The starting design was a 90-residue minibinder that laid its β-sheet against the helices and loops of its target, glycerate 3-kinase (the sequence shown may be just one domain).

Target sequence: MLYFESDKLKTRVVDVEEKYFEHFQEDFPIFEVLSEMPTADEVEKLEKSVADCISNDKPYPKSDDYADKLY

Starting binder: SEEEELIKLAEEHIEKLKKVAEEFKKKGATLTFYPGKPYKAKGMVVLALTVQFVKGNEVKYLPFYFLKNPNMPPDYPSVEEIRKELEKLQ

Here is the predicted structure of the unmutated complex.
Amino acid sequence: MLYFESDKLKTRVVDVEEKYFEHFQEDFPIFEVLSEMPTADEVEKLEKSVADCISNDKPYPKSDDYADKLY
Amino acid sequence: SEEEELIKLAEEHIEKLKKVAEEFKKKGATLTFYPGKPYKAKGMVVLALTVQFVKGNEVKYLPFYFLKNPNMPPDYPSVEEIRKELEKLQ
Repeated sequence: MLYFESDKLKTRVVDVEEKYFEHFQEDFPIFEVLSEMPTADEVEKLEKSVADCISNDKPYPKSDDYADKLY
Repeated sequence: SEEEELIKLAEEHIEKLKKVAEEFKKKGATLTFYPGKPYKAKGMVVLALTVQFVKGNEVKYLPFYFLKNPNMPPDYPSVEEIRKELEKLQ
């Protein structure tokens, strides 16, 4: 479960999750970037990663383990 | 597998959330449920259940996380916790 130190950090994460899903119609794998108690630095990194994905029209890479195990 | 366990839990949640969706529809909001594909990160398996909320011209997406750490029971929000978070969008 994600624990946020402030509503401001929670709002920032929710906003970028929403933008990513709206653009790609899939979830961003936020636990590749965030711990369960995200810091402001981790949230900033997430925001940049999401912005880069949207700008390049290229989804964030998923774990190879996940892809292999499905098929 | 841990992936299959989370998928089943998310599907069970979606079935219960259909009643919540009916309640929201009476208030002019349409809910749609998008279960994500499981992935591994930081030693745990993660599945996001994303709920799309549409009311008038407003569209919102809110994810809910189902987590599985080794040798631990799954950690995820209850249907009622999900309902409460969705009510904040109204």

Every structure and outcome here was computed, and none was measured.

Binder residues A41, M44, V46, Y65 and L67 gathered around target F31, while Y34, T50 and Y61 met target F21. Binder Y39 rested on target P29 and hydrogen-bonded to the backbone of I30. Other polar links joined binder Y65 to target E17, the backbone of binder Y61 to target E18, binder D75 to the backbone of target M1, and binder E85 to target K10.

Trial 1 made N57→D in the starting design, and predicted affinity stayed about level. Neither side chain at this loop position made a lasting contact with the target, so the added negative charge had no evident partner. The starting design remained the current lead.

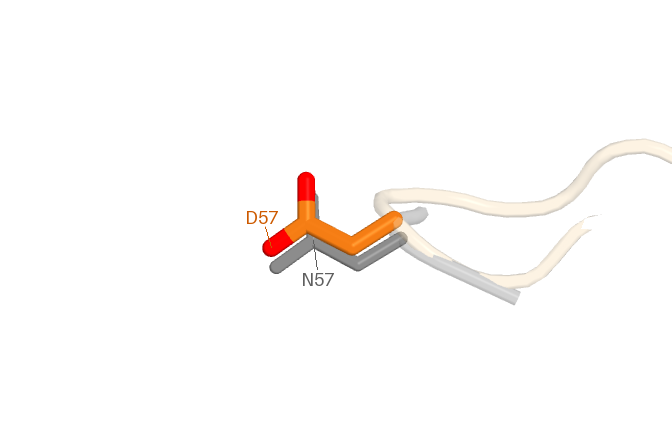
N57→D, with the old side chain in gray and the new one in orange; target residues, blue in the close-ups, are too distant to appear here. The close-ups each come from a single predicted structure, whose polar contacts are dashed; the text counts only contacts that most of the models share.

Trial 2, M44→H, was predicted to weaken binding and was dropped. On the third strand, methionine had lain against target F31 and E36, whereas histidine only grazed them. Binder Y65 gained packing against target E17. The polar, less flexible imidazole may have been a poor neighbor for the target's phenyl ring.

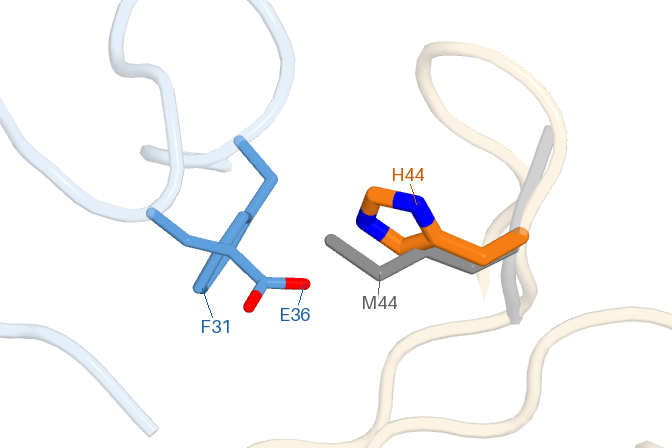
M44→H beside target F31 and E36.

With Y39→R in trial 3, predicted affinity fell. This second-strand position gave up target P29 and the I30 backbone for a salt bridge and a backbone hydrogen bond with target D27. The arginine also came near the positive charge of target K62, and binder A41 lost target E32. The new ion pair apparently did not repay these costs, and tyrosine stayed.

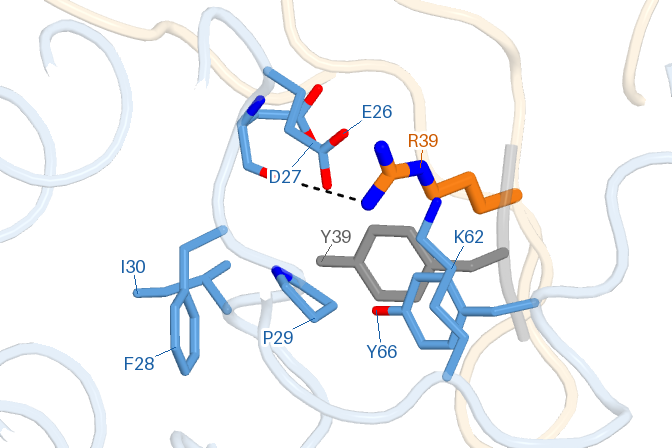
Y39→R with target D27, P29, I30 and K62 among the surrounding residues.

Trial 4 tried M44→V, which left predicted binding essentially unchanged and was not kept. The shorter valine no longer reached target F31 or E36 consistently, though binder Y39 picked up a contact with that phenylalanine. Methionine's contacts therefore looked dispensable, suggesting that histidine's penalty had come from its polarity or shape more than from lost packing.

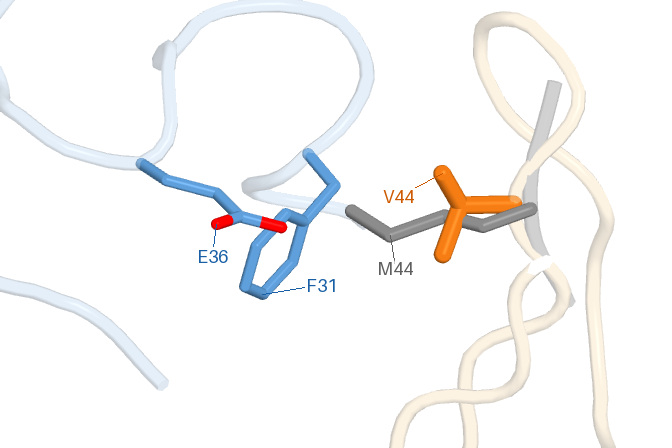
M44→V next to target F31 and E36.

In trial 5, T50→Q, predicted affinity fell sharply, and the substitution was discarded. Threonine on the third strand had sat against target F21. The variant could not be placed reliably on the target, so its contacts were unknown. One possibility is that the long, polar glutamine did not fit a space suited to a compact, β-branched residue.

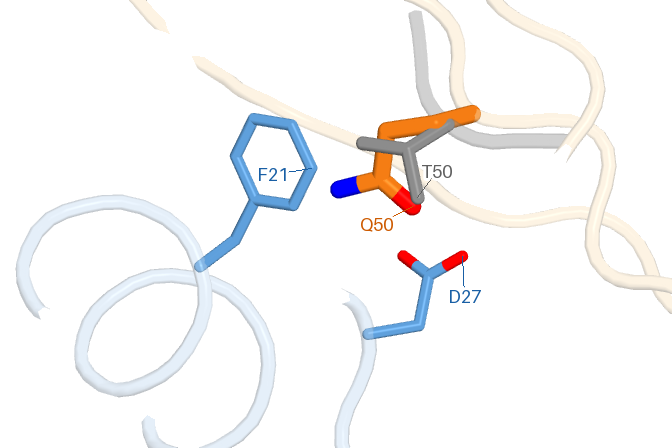
T50→Q shown with target F21 and D27.

Trial 6 combined K18→L + K25→E + N69→M and made little difference to predicted affinity. The two first-helix positions had no persistent target contact before or after. In a loop, binder N69 had brushed target E36, and methionine found no stable partner there. With so little of the interface directly involved, a flat result was plausible, and none of the three was retained.

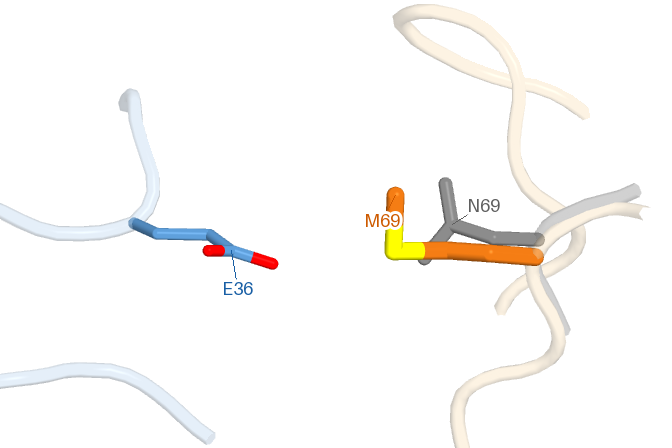
N69→M near target E36.

Trial 7, Y65→Q, was predicted to strengthen binding. On the fourth strand, glutamine preserved the hydrogen bond to target E17 and the packing on I30 and F31, giving up only target L2. Elsewhere, binder T50 gained a hydrogen bond to target D27 and binder L67 reached target E36, while binder L62 eased off target V14. The slimmer hydrogen-bond donor may have let the sheet settle more comfortably. This variant became the current lead.

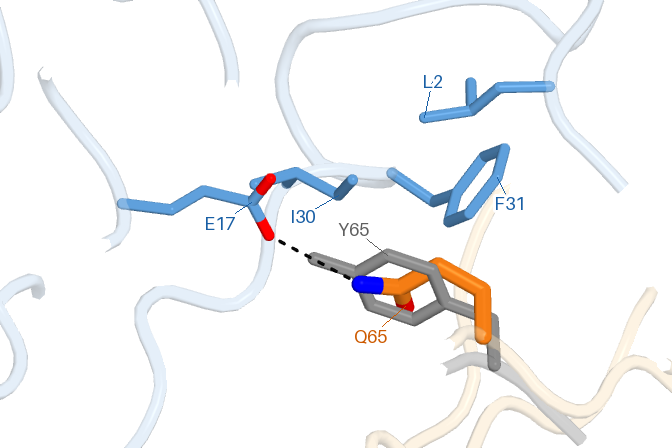
Y65→Q among target L2, E17, I30 and F31.

A41→L, in trial 8, lowered predicted affinity and was set aside. Leucine on the second strand touched the same target residues as alanine, F31 and E32, while binder L67 lost target M1. The local contacts did not explain the drop, although extra bulk could have nudged the sheet out of position.

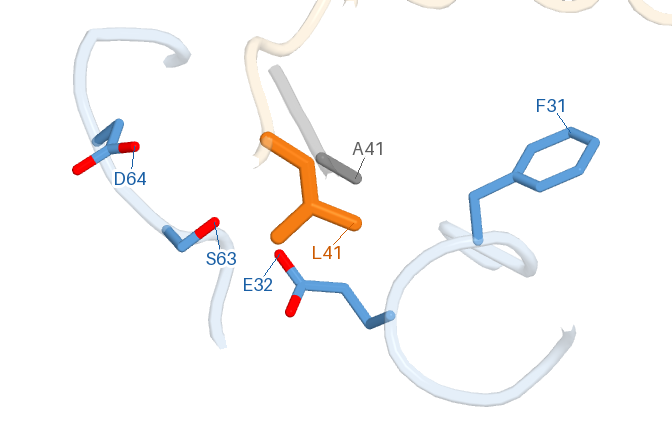
A41→L with target F31, E32, S63 and D64.

Trial 9 introduced P63→M, and predicted affinity rose. Proline on the fourth strand had contacted target E17, and methionine kept that contact while extending to target F21. The hydrogen bond from binder T50 to target D27 disappeared. Better coverage of the aromatic ring probably helped, and removing a proline may also have suited the strand. The current lead now carried Y65→Q + P63→M.

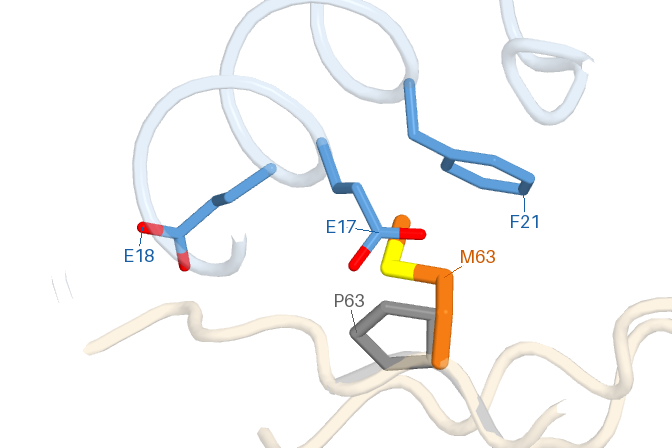
P63→M alongside target E17, E18 and F21.

Trial 10, K42→P + Q65→R + D75→E, was predicted to weaken binding greatly and was rejected. No dependable binding arrangement emerged. In the current lead, binder K42 had skimmed the target from F31 to S35, binder Q65 had bonded to target E17, and binder D75 had bonded to target Y3 and the M1 backbone. Proline could have distorted its loop, or the longer side chains could have upset those bonds, but the effects could not be separated.

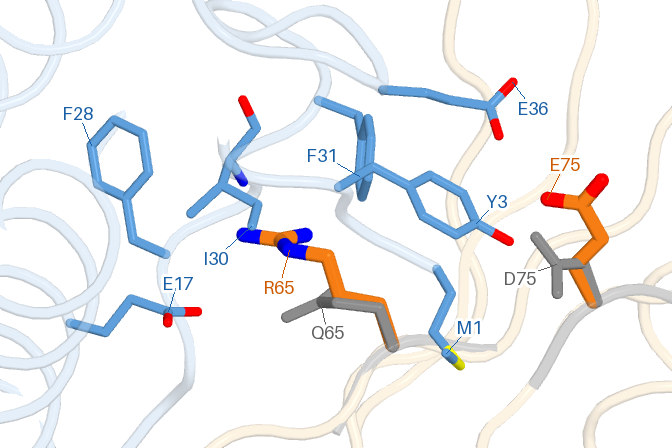
Q65→R + D75→E laid onto the earlier design's pose, with target residues including M1, Y3, E17 and F31.

Predicted affinity hardly moved with P38→E in trial 11. Neither residue at this loop site engaged the target steadily, and the loss of packing between binder D75 and target M1 carried no apparent cost. The current lead kept its proline.

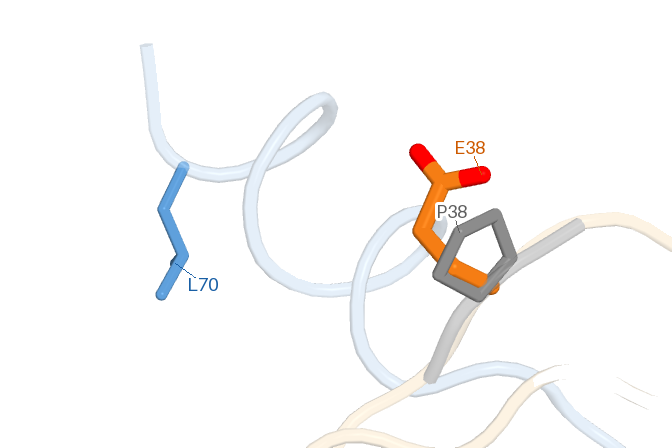
P38→E near target L70.

Trial 12 brought E3→P + Y34→K + K60→R, and predicted affinity rose. In the first helix, glutamate had made no lasting contact, but proline nestled against target Y66 and Y71, and binder I7 and P38 joined it on the latter. On the first strand, lysine maintained tyrosine's contact with target F21, presumably through its aliphatic stem. On the fourth, arginine turned a glancing contact with target E18 into packing and a salt bridge. Binder K42 also gained a hydrogen bond to the backbone of target L34.

Both the nonpolar contact with the tyrosines and the ion pair were plausible contributors, though no substitution was tested alone. All three passed into the current lead.

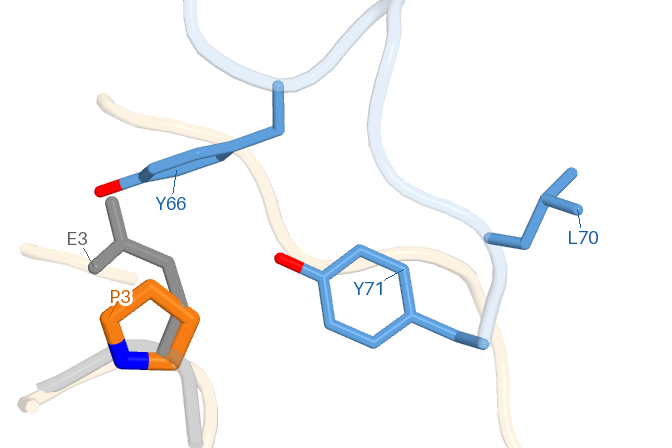
E3→P with target Y66, L70 and Y71.

In trial 13, L67→I left predicted binding about where it was. Isoleucine on the fourth strand held on to target F31 and E36 but lost M1, while binder N69 gained a hydrogen bond to target E36. Either aliphatic shape seemed adequate beside the phenyl ring, and leucine was retained.

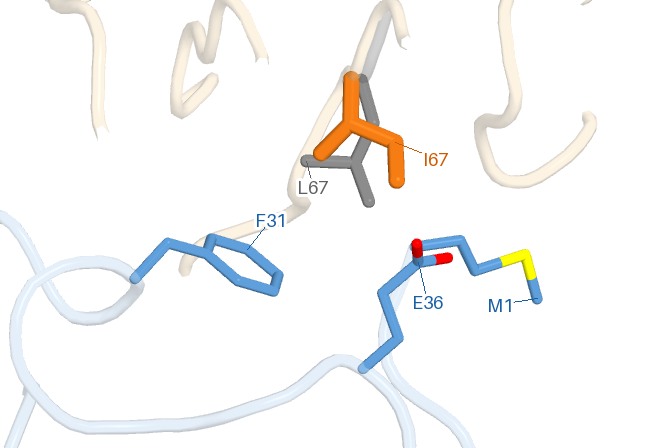
L67→I beside target M1, F31 and E36.

Trial 14, Y61→N, was also roughly neutral for predicted affinity and was not adopted. Asparagine kept this fourth-strand position's backbone hydrogen bond to target E18 and its contact with F21, but shed packing on target E18 and E22 and a hydrogen bond to Q25. New bonds to the target backbone, from binder K34 to Q25 and from binder K37 to Y66 and A67, may have compensated.

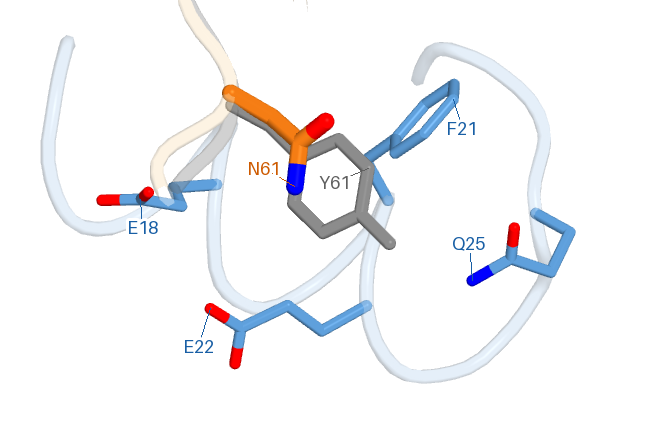
Y61→N with target E18, F21, E22 and Q25.

Trial 15 reversed a charge with E81→K, and predicted affinity held steady. Both side chains on the second helix only brushed target M1, so charge seemed to matter little at this edge of the interface. The current lead was unchanged.

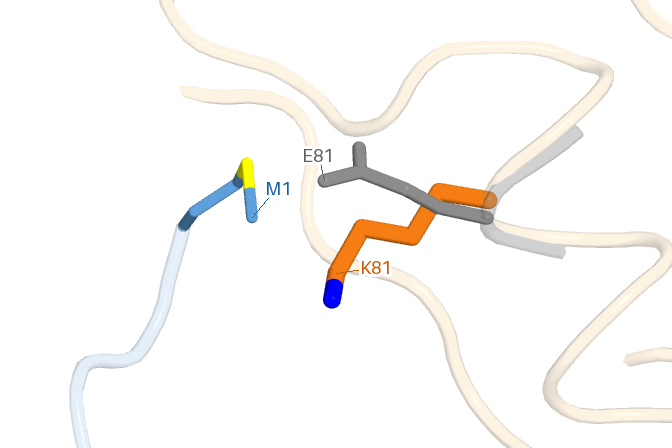
E81→K near target M1.

With Y39→I + M63→H + E85→G in trial 16, predicted affinity fell steeply. The variant had no trustworthy placement on the target and was abandoned. Each replaced residue had held a contact: binder Y39 with target P29 and the I30 and F31 backbone, binder M63 with target E17 and F21, and binder E85 with target K10 through a salt bridge. Disrupting any of these could have hurt, and glycine may also have loosened the second helix.

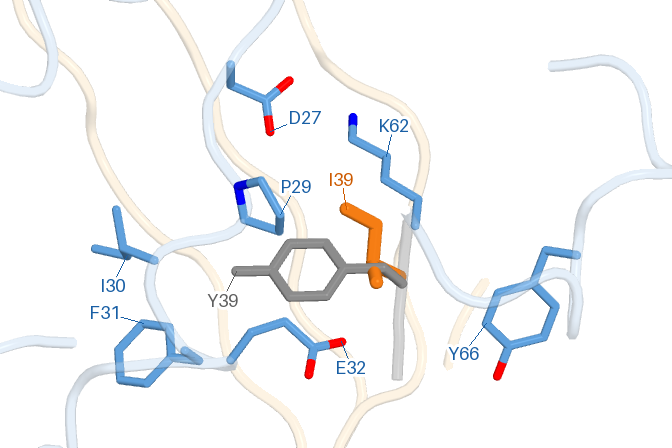
Y39→I laid onto the earlier design's pose, with target residues including P29, I30, F31 and Y66.

Trial 17, R60→Q + L62→F + P77→Q, was predicted to weaken binding and was not carried forward. Binder Q60 lost the salt bridge to target E18 and scarcely reached it. Binder F62 gained packing on target V14, and binder Q77 kept proline's contact with target M1. Farther away, binder P3 lost target Y71 and binder K34 lost target F21. The missing ion pair was a reasonable suspect, but the combination left the cause open.

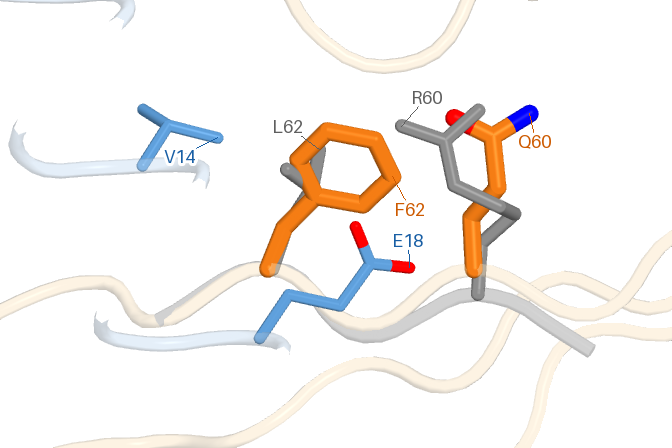
R60→Q + L62→F with target V14 and E18.

The best design overall was the one from trial 12, carrying E3→P + Y34→K + K60→R + P63→M + Y65→Q. Its predicted affinity was far above that of the start, and its interface was modelled with confidence.

Final binder: SEPEELIKLAEEHIEKLKKVAEEFKKKGATLTFKPGKPYKAKGMVVLALTVQFVKGNEVRYLMFQFLKNPNMPPDYPSVEEIRKELEKLQ

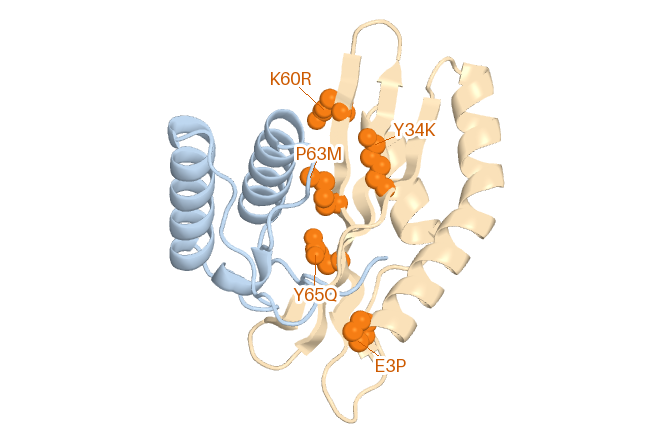
The final complex, with the target in pale blue, the binder in pale orange and side chains that differ from the start as orange spheres.

For this target, the predictions favored a sheet fitted closely around target F21 and F31. At F21, that meant a compact threonine at binder position 50 and a flexible, nonpolar methionine at 63. Around F31, it meant a small alanine at binder position 41, an aliphatic residue at 67, and glutamine at 65 to hydrogen-bond with target E17. Tyrosine at binder position 39 combined packing on target P29 with bonds to the neighboring backbone.

Support for the rim came only from combined substitutions. There, the favored design paired binder R60 with target E18, binder P3 with target Y66 and Y71, binder D75 with target M1 and Y3, and binder E85 with target K10.

The predictions argued against giving the binder arginine at 39, leucine at 41, histidine at 44 and especially glutamine at 50. Changing the charge at positions that remained largely clear of the target brought no predicted benefit.